# Side-chain replacements in a minibinder for lipoate–protein ligase

The target is a lipoate–protein ligase from Sulfolobaceae, possibly just one domain of it.

Target sequence: MICERIFRSRAGKTVILRVYIENEIKRVEVTGDFFGEEEEVVEAERDLANLKLPSSRLIGVDPQELLKEVEECLLIGSKRS

Starting binder: GVVLPLHPSRSEFLRFAEEVIREASSDERARRLYEVAKRAGYRNADTPEERRAVERVVKRVESLSPKELLRLMFYRNVGAGIRQAAAIQEALQ

Co-folded model of the target and the binder:
Amino acid sequence: MICERIFRSRAGKTVILRVYIENEIKRVEVTGDFFGEEEEVVEAERDLANLKLPSSRLIGVDPQELLKEVEECLLIGSKRS
Amino acid sequence: GVVLPLHPSRSEFLRFAEEVIREASSDERARRLYEVAKRAGYRNADTPEERRAVERVVKRVESLSPKELLRLMFYRNVGAGIRQAAAIQEALQ
């Protein structure tokens, strides 16, 4: 299953999350018009796939915003099963 | 060519980026695409911090070739990858 979340960060950037779920999160992909080097984005994706608050520094989106949206994917899937 | 969706995933964005880099076969073409990406980056930079992020890439222009700058914009760029990609796609049409 793929859960897609598209949201506007508090800083006004568009953020696109794709959460790939089988029995558990297999992968998270993050992109958007926020600022960040690929290395920082990849690290954040890894943290999110483990339901951890990202430690990487992205400009224009807070780590809490990202984790909240990933958790929404799990919550929606859980309530529907 | 790869078409960039309105809301691409990171893998779809990177696939588009590699296509653009491949198509930038000459310094002239790579420079044109880099300039398009640069303008889009500045256009999306609303705060001093964001502007400085774009400037960090731009300051490398004398040390890197146009193709290297274009790759840096896509892979290590602190300036709004989606906006840059959309601007490049429009310019290629």

All structures and binding effects here come from computation, not measurement.

## Glutamate 50 to asparagine

Is changing the binder's glutamate 50 to asparagine predicted to weaken or strengthen its association with the target? It weakens it greatly, and the starting binder remains the working design.

Glu50, in the binder's third helix, forms a salt bridge with the target's Lys13 and lies against its Phe35 and Ile59. Asparagine is shorter and uncharged, so it probably cannot fill either role as well. The candidate has no reliable modelled binding arrangement.

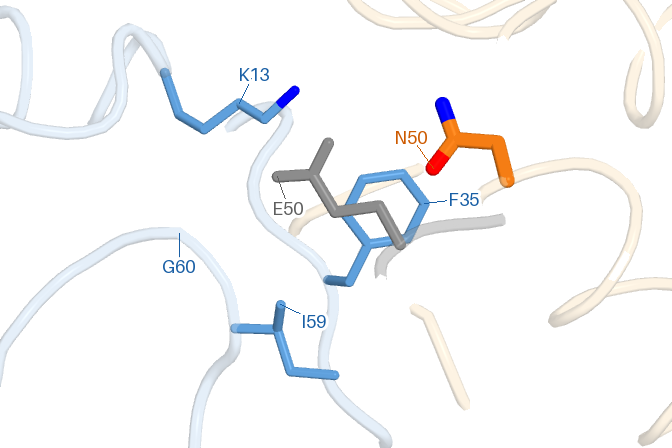
Glutamate 50 (gray) to asparagine (orange), overlaid on the earlier pose, with target Lys13, Phe35 and Ile59 in blue. In every panel, a dashed line is a polar contact in that particular model; the description keeps to bonds found in a majority of the models.

## Aspartate 27 to glutamate

True or false: aspartate 27 to glutamate would cost the binder some predicted binding. False; it gains binding, and this candidate becomes the working design.

Neither side chain at this second-helix position keeps contact with the target. Elsewhere, binder Leu14, Asn44 and Val78 settle against target Glu38, Asp33 and Phe35 respectively, while binder Ala80 stops resting on target Asp33. Glutamate generally suits helices better than aspartate, so it may help by steadying the fold.

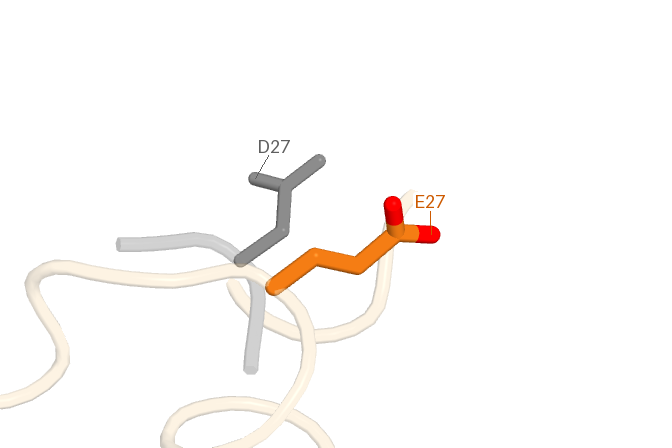
Aspartate 27 to glutamate, with no target residue near enough to draw.

## Alanine 53 to glycine and arginine 76 to phenylalanine

With both replacements, would the binder be expected to hold the target more firmly? No, far less firmly, so neither is kept.

Binder Ala53 rests on target Phe35, and binder Arg76 shares a backbone hydrogen bond with target Glu37. Glycine removes the contacting methyl group and can loosen the third helix, while phenylalanine puts a nonpolar ring beside an acidic patch. Either could explain why no convincing complex emerges.

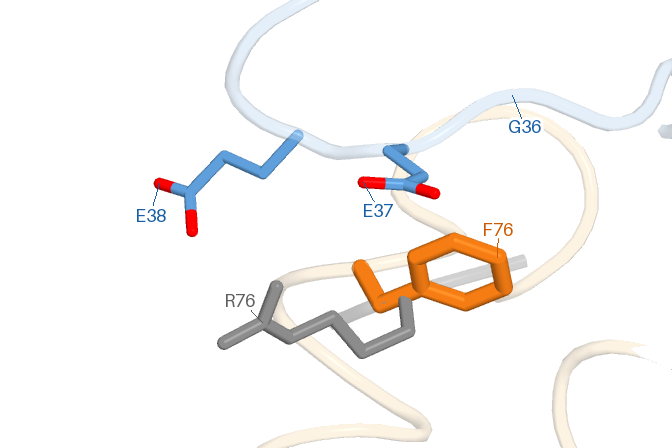
Arginine 76 to phenylalanine, beside target Gly36, Glu37 and Glu38.

## Arginine 76 to lysine, alanine 80 to asparagine and glycine 81 to alanine

Do these replacements push predicted affinity up or down? Up, and all three enter the working design.

Where binder Arg76 makes a backbone hydrogen bond to target Glu37, lysine lies against that residue and pairs with its charge. In the binder's following loop, Ala80 hydrogen-bonds to target Thr31 and Gly32 and touches Phe34; asparagine instead rests on Asp33 and bonds to the Phe34 backbone. Binder Ala81 retains glycine's backbone bond to target Gly32 and adds contact with Thr31.

Binder Pro8 and Arg10 also gain backbone bonds to the target, though Arg10 loses its salt bridge with target Glu38. The fit around the target's loop seems better, but no single replacement can take the credit.

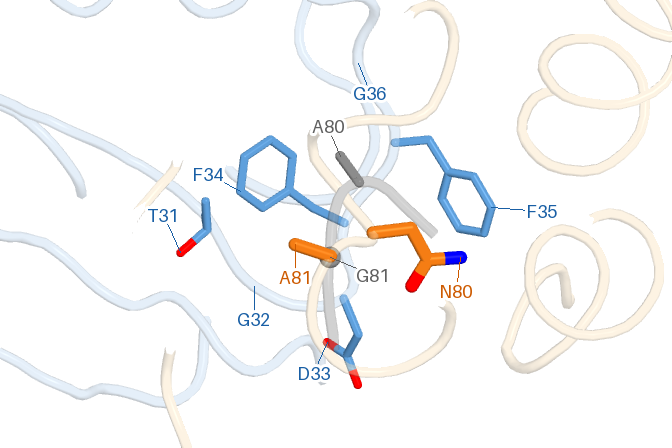
Alanine 80 to asparagine and glycine 81 to alanine, along target Thr31 through Gly36.

## Valine 3 to serine and arginine 52 to glutamate

Is this candidate predicted to bind the target worse? Yes, much worse, and it is set aside.

Binder position 3, in the opening loop, and position 52, in the third helix, have no lasting target contact before or after. Some contacts shift, with binder His7 and Arg10 losing backbone bonds to target Arg18 and Glu29. The cause is unclear, although reversing a charge could disturb the fold or the attraction to a largely acidic site.

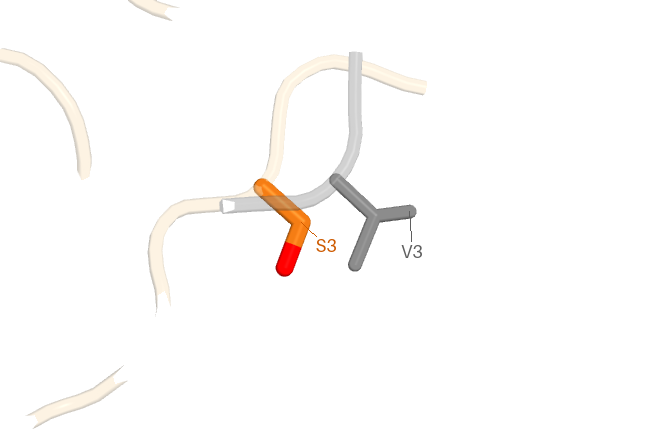
Valine 3 to serine, with no target residue within drawing range.

## Histidine 7 to arginine

Does histidine 7 to arginine weaken or strengthen the modelled association? It weakens it sharply, leaving the working design unchanged.

In the binder's opening loop, both residues lie against target Ile6 and Ile16 and make a backbone hydrogen bond to Arg18, so the local contacts do not explain the drop. Farther off, binder Ser11 and Gly79 lose backbone bonds to target Glu29 and Gly32, and binder Arg10 trades contact with target Val42 for a salt bridge with Glu38.

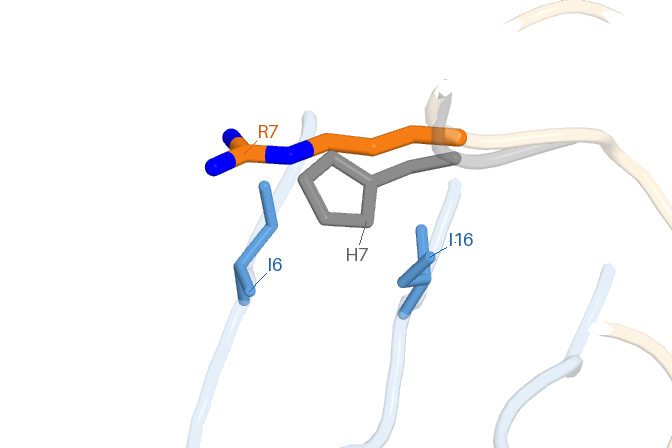
Histidine 7 to arginine, beside target Ile6 and Ile16.

## Proline 8 to isoleucine, glycine 41 to serine and arginine 43 to lysine

True or false: these replacements would cost the binder predicted binding. True, a great deal is lost, and none is retained.

The backbone of binder Pro8 hydrogen-bonds to target Thr31. In the binder's second helix, Gly41 only grazes target Phe35 and Arg43 has no regular partner. Losing proline's rigidity or adding bulk at position 41 might matter, but the candidate finds no dependable placement that could show which.

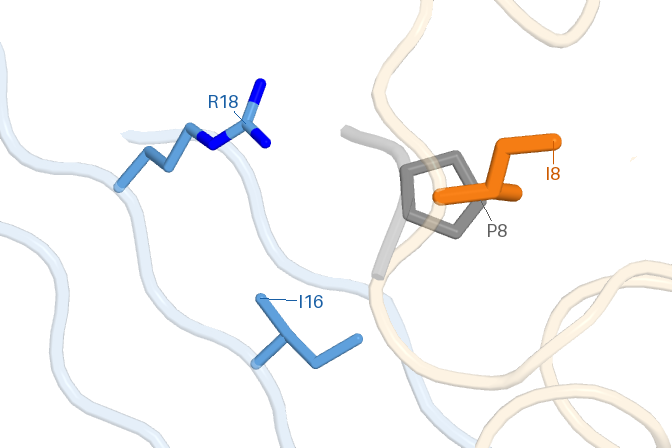
Proline 8 to isoleucine, overlaid on the earlier pose near target Ile16 and Arg18.

## Arginine 10 to valine, arginine 56 to glutamine and valine 78 to leucine

Given these replacements, would the modelled binder grip the target more firmly? No, much less firmly, and the working design stands.

Arg10, in the binder's first helix, reaches target Val42 and forms a salt bridge with Glu45; valine has neither the length nor the charge. Binder Val78 fits against target Glu37, Glu38 and Val41, where leucine may be too bulky. Binder Arg56 lies outside the interface. With no trustworthy complex modelled, positions 10 and 78 are the likelier suspects.

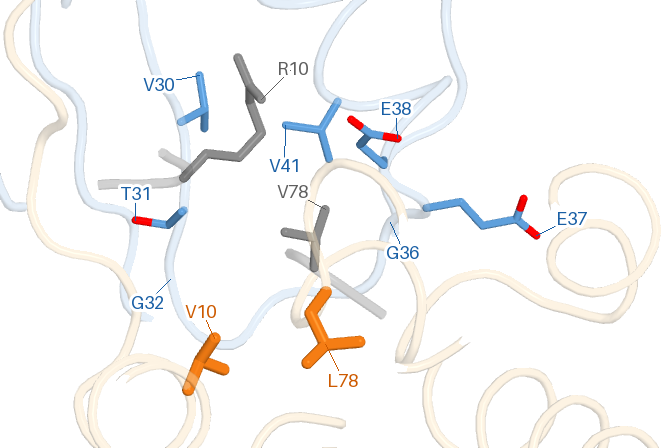
Arginine 10 to valine and valine 78 to leucine, overlaid on the earlier pose near target Thr31, Glu37, Glu38 and Val41.

## Serine 25 to glutamate

Would you expect serine 25 to glutamate to move affinity up or down? Down, steeply, in the prediction, so serine stays.

Neither residue in this binder loop holds a target contact. Binder Arg10 and Lys76 gain salt bridges to target Glu38 and Glu39, while binder Pro8 and Arg10 lose backbone bonds to target Thr31 and Glu29. The effect appears indirect, and extra salt bridges are evidently no guarantee of a better design.

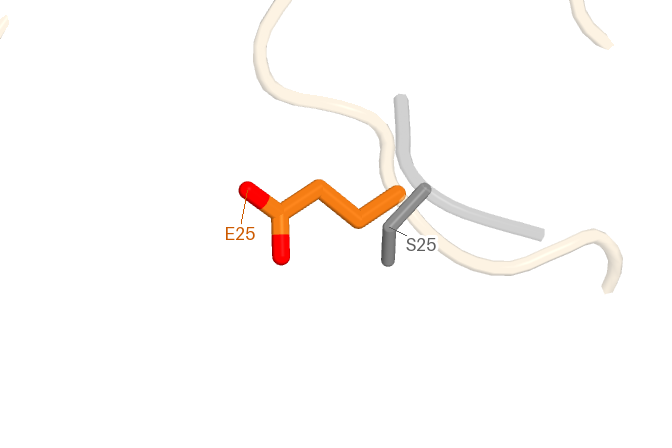
Serine 25 to glutamate, with no target residue close enough to show.

## Asparagine 77 to phenylalanine and glutamine 84 to leucine

Is this candidate expected to bind worse? No, better, and it becomes the working design.

Asn77, in the binder's fourth helix, only brushes target Phe34, Phe35 and Gly36. Phenylalanine sits against target Phe35, a natural partner for a nonpolar ring, although binder Ala45 and Val54 lose their contacts there. Binder position 84, in the fifth helix, stays clear of the target. The aromatic contact is a plausible source of the gain, but leucine could contribute by stabilizing its helix.

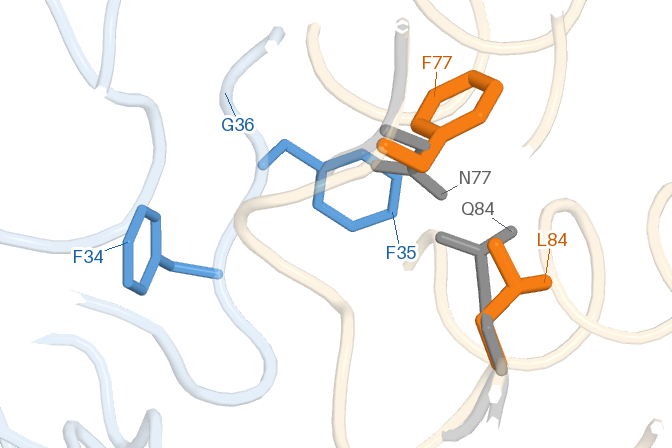
Asparagine 77 to phenylalanine and glutamine 84 to leucine, with target Phe34, Phe35 and Gly36.

## Proline 8 to glutamate, glutamate 12 to alanine and asparagine 80 to serine

Do these replacements weaken or strengthen the computed association? They weaken it severely and are dropped.

Alanine cannot make the salt bridge between binder Glu12 and target Arg18. Glutamate removes the constraint of binder Pro8, whose backbone bonds to target Thr31, and serine offers less surface than binder Asn80 to target Asp33. The candidate does not dock convincingly, so these possible costs cannot be separated.

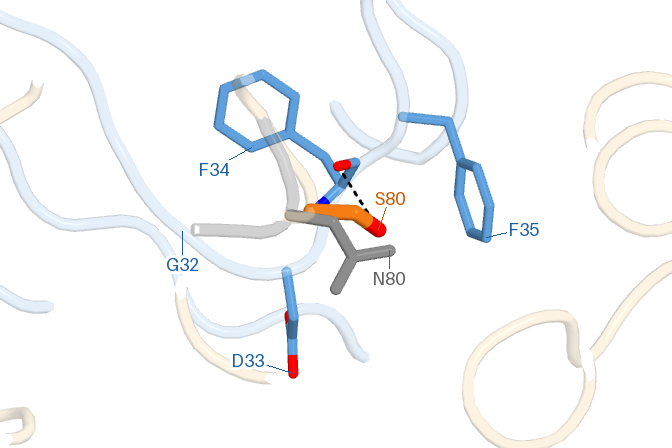
Asparagine 80 to serine, beside target Gly32, Asp33, Phe34 and Phe35.

## Asparagine 44 to glutamine and arginine 83 to leucine

True or false: this pair would cost the binder some predicted binding. True, and the loss is large, so the working design is unchanged.

Binder Gln44 reaches target Phe35, which asparagine scarcely contacts. In the binder's fifth helix, however, Arg83 lies against target Asp33 in a salt bridge, and leucine makes no lasting contact. Backbone bonds from binder Pro8, Arg10 and Ser11 also disappear. Losing the charge pair probably outweighs the added packing.

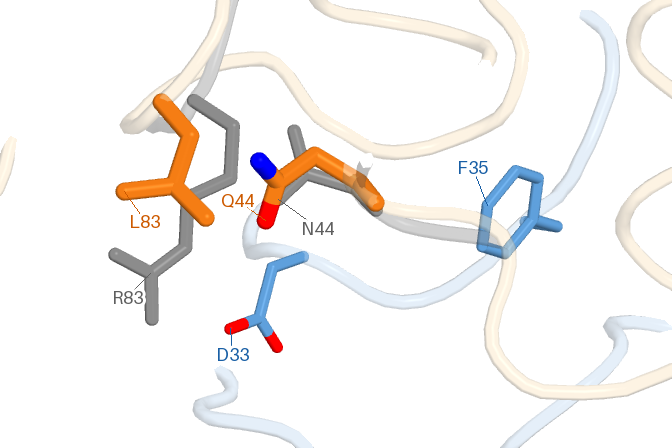
Asparagine 44 to glutamine and arginine 83 to leucine, with target Asp33 and Phe35.

## Glutamate 49 to leucine, glycine 79 to glutamine and asparagine 80 to tryptophan

With these replacements, would the predicted hold on the target be firmer? No, far looser, and the candidate is discarded.

Binder Gly79 hydrogen-bonds to the backbone of target Gly32, Asp33, Phe34 and Gly36. So close an approach probably leaves little room for glutamine, or for tryptophan next door. Leucine also cannot keep the salt bridge from binder Glu49 to target Arg57. No credible complex is modelled, so crowding remains an inference.

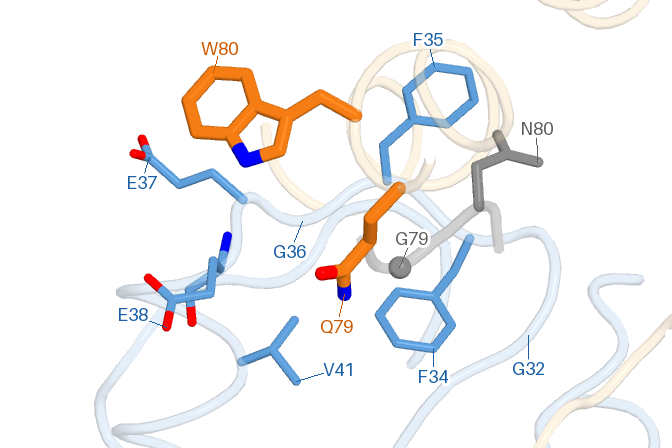
Glycine 79 to glutamine and asparagine 80 to tryptophan, overlaid on the earlier pose near target Gly32, Phe34, Phe35 and Gly36.

## Serine 9 to lysine, glutamate 50 to asparagine and alanine 81 to serine

Which way do these replacements push modelled affinity? Far down, and none carries forward.

Binder Ser9 hydrogen-bonds to target Glu29 beside Arg18, whose charge could repel lysine. Serine at binder position 81 makes the contact with target Thr31 more polar. The candidate has no settled binding mode, and asparagine 50, already very costly alone in the starting binder, may be enough to explain that.

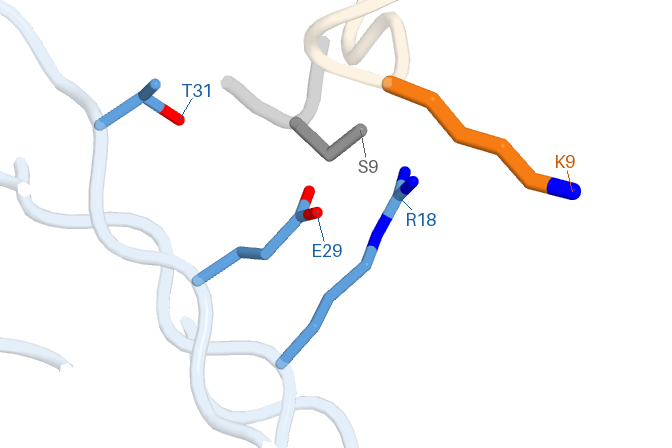
Serine 9 to lysine, overlaid on the earlier pose near target Arg18, Glu29 and Thr31.

## Histidine 7 to arginine, proline 8 to isoleucine and lysine 76 to arginine

Is this candidate going to bind worse in the model? Yes, far worse, so the working design stays.

Binder Arg7 gains a salt bridge with target Glu4 but leaves Ile16. Binder Ile8 keeps the backbone bond to target Thr31, and binder Arg76 keeps the salt bridge to target Glu37 while losing the backbone bond there. Binder Asn80 also slips off target Asp33. These modest shifts single out no cause.

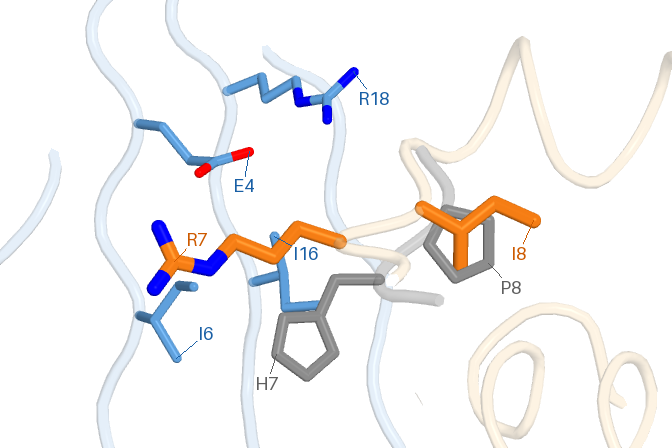
Histidine 7 to arginine and proline 8 to isoleucine, with target Glu4, Ile6, Ile16 and Arg18.

## Leucine 4 to isoleucine, histidine 7 to arginine and proline 48 to glutamate

Do these replacements weaken or strengthen the predicted association? They strengthen it, and all three join the working design.

Binder Arg7 preserves histidine's contacts with target Ile6, Ile16 and Arg18. Binder positions 4 and 48 remain away from the target, and binder Glu49 loses its salt bridge with target Arg57, so the contacts do not account for the gain. Since arginine 7 fares badly in earlier candidates, its effect seems to depend on the surrounding sequence.

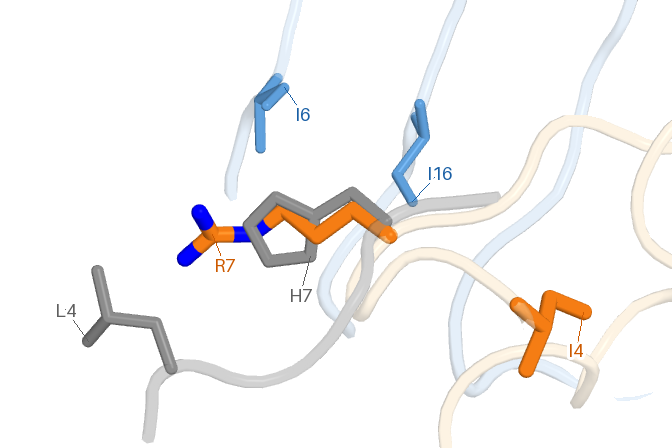
Histidine 7 to arginine and leucine 4 to isoleucine, with target Ile6 and Ile16.

## Alanine 45 to tyrosine, glutamate 49 to phenylalanine and glycine 79 to leucine

True or false: these replacements would reduce computed binding. True, drastically, and they are left behind.

Binder Ala45 skims target Phe35 and binder Glu49 rests on target Ile59, both plausible neighbors for aromatic rings. Leucine, however, adds bulk where binder Gly79 meets the target's backbone. As with glutamine there, no reliable complex forms, which suggests a need for glycine, although neither candidate changes it alone.

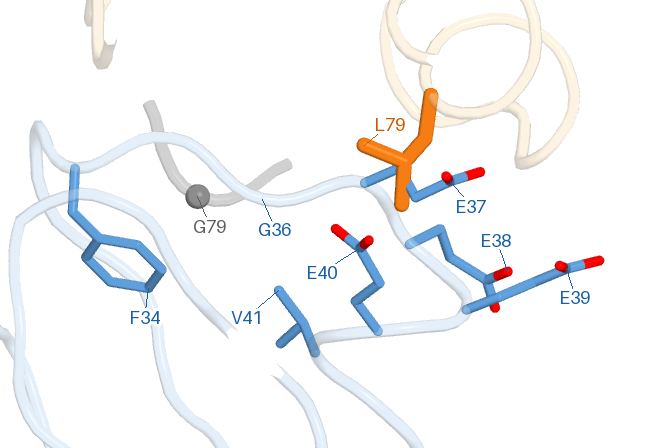
Glycine 79 to leucine, overlaid on the earlier pose near target Phe34, Gly36, Glu38 and Val41.

## Serine 9 to aspartate, lysine 76 to arginine and asparagine 80 to glycine

Carrying these replacements, would the binder be expected to hold on more firmly? No, much less firmly, so they are not adopted.

Binder Asp9 forms a salt bridge with target Arg18, but swaps serine's hydrogen bond to target Glu29 for a likely repulsion between negative charges. Binder Arg76 still pairs with target Glu37 without lying against it, and binder Gly80 bonds to the target's backbone but offers Asp33 no side chain. Repulsion and thinner packing may both contribute.

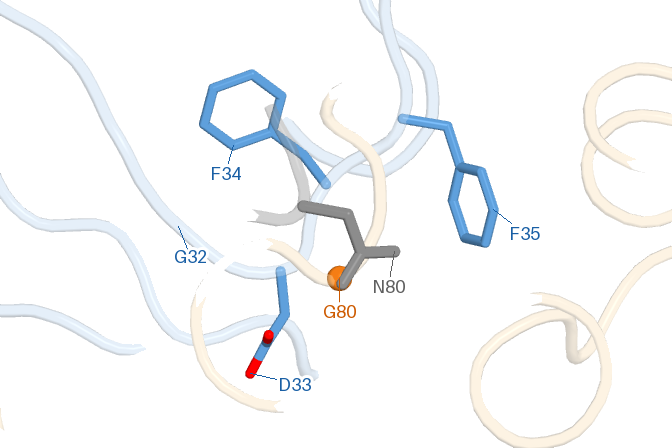
Asparagine 80 to glycine, beside target Gly32, Asp33, Phe34 and Phe35.

## Leucine 14 to tyrosine, tyrosine 75 to lysine and arginine 83 to glycine

Do you think these replacements send predicted affinity up or down? Down, by a wide margin, and the working design is retained.

Binder Tyr14 touches and hydrogen-bonds to target Glu38, which leucine hardly reaches. Binder Lys75 keeps the backbone bond to that residue but loses the ring's contact. Glycine at binder position 83 gives up the salt bridge to target Asp33, a loss shared with the leucine candidate and plausibly important in both.

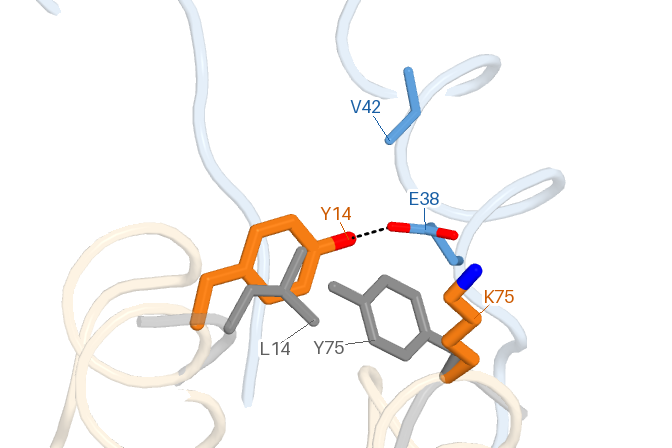
Tyrosine 75 to lysine and leucine 14 to tyrosine, with target Glu38 and Val42.

## The resulting binder

The best design overall carries Ile4, Arg7, Glu27, Glu48, Lys76, Phe77, Asn80, Ala81 and Leu84. It fares far better in prediction than the starting binder, and its interface is modelled with confidence.

Final binder: GVVIPLRPSRSEFLRFAEEVIREASSEERARRLYEVAKRAGYRNADTEEERRAVERVVKRVESLSPKELLRLMFYKFVGNAIRLAAAIQEALQ

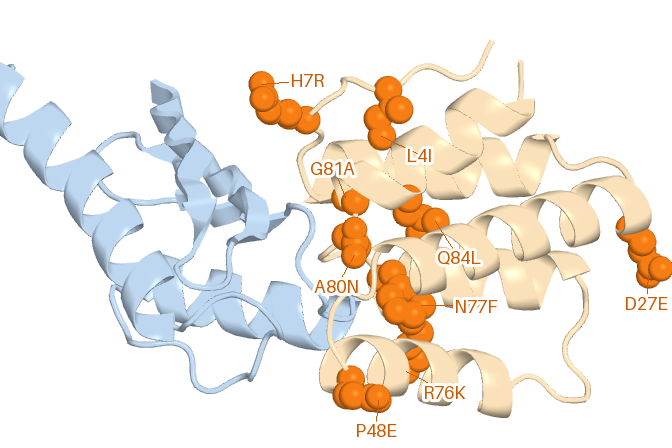
The final complex, with the target pale blue, the binder pale orange and side chains that differ from the start as orange spheres.

## What this target wants

The predictions favor a binder whose residues 75 to 82 follow the target's loop from Gly32 to Glu38, backbone against backbone. Compact Val78, Gly79 and Ala81 suit that close fit, along with Asn80. Binder Tyr75 and Phe77 supply rings for target Glu38 and Phe35, and binder Ile82 covers target Thr14 and Ile16.

Around this core, the predictions favor complementary charges: binder Arg10, Lys76 and Arg83 face target Glu45, Glu37 and Asp33, while binder Glu12 faces target Arg18, and binder Asp46 and Glu50 face target Lys13. Binder Ser9 and Ser11 provide small, neutral hydrogen-bonding groups for target Glu29.

The changes to avoid are asparagine at binder position 50 and, on the evidence of combined replacements, added bulk at 78 to 80, a charge at 9, and the loss of Pro8, Arg10 or Arg83. Positions outside the interface also deserve care, since they can move predicted binding in either direction.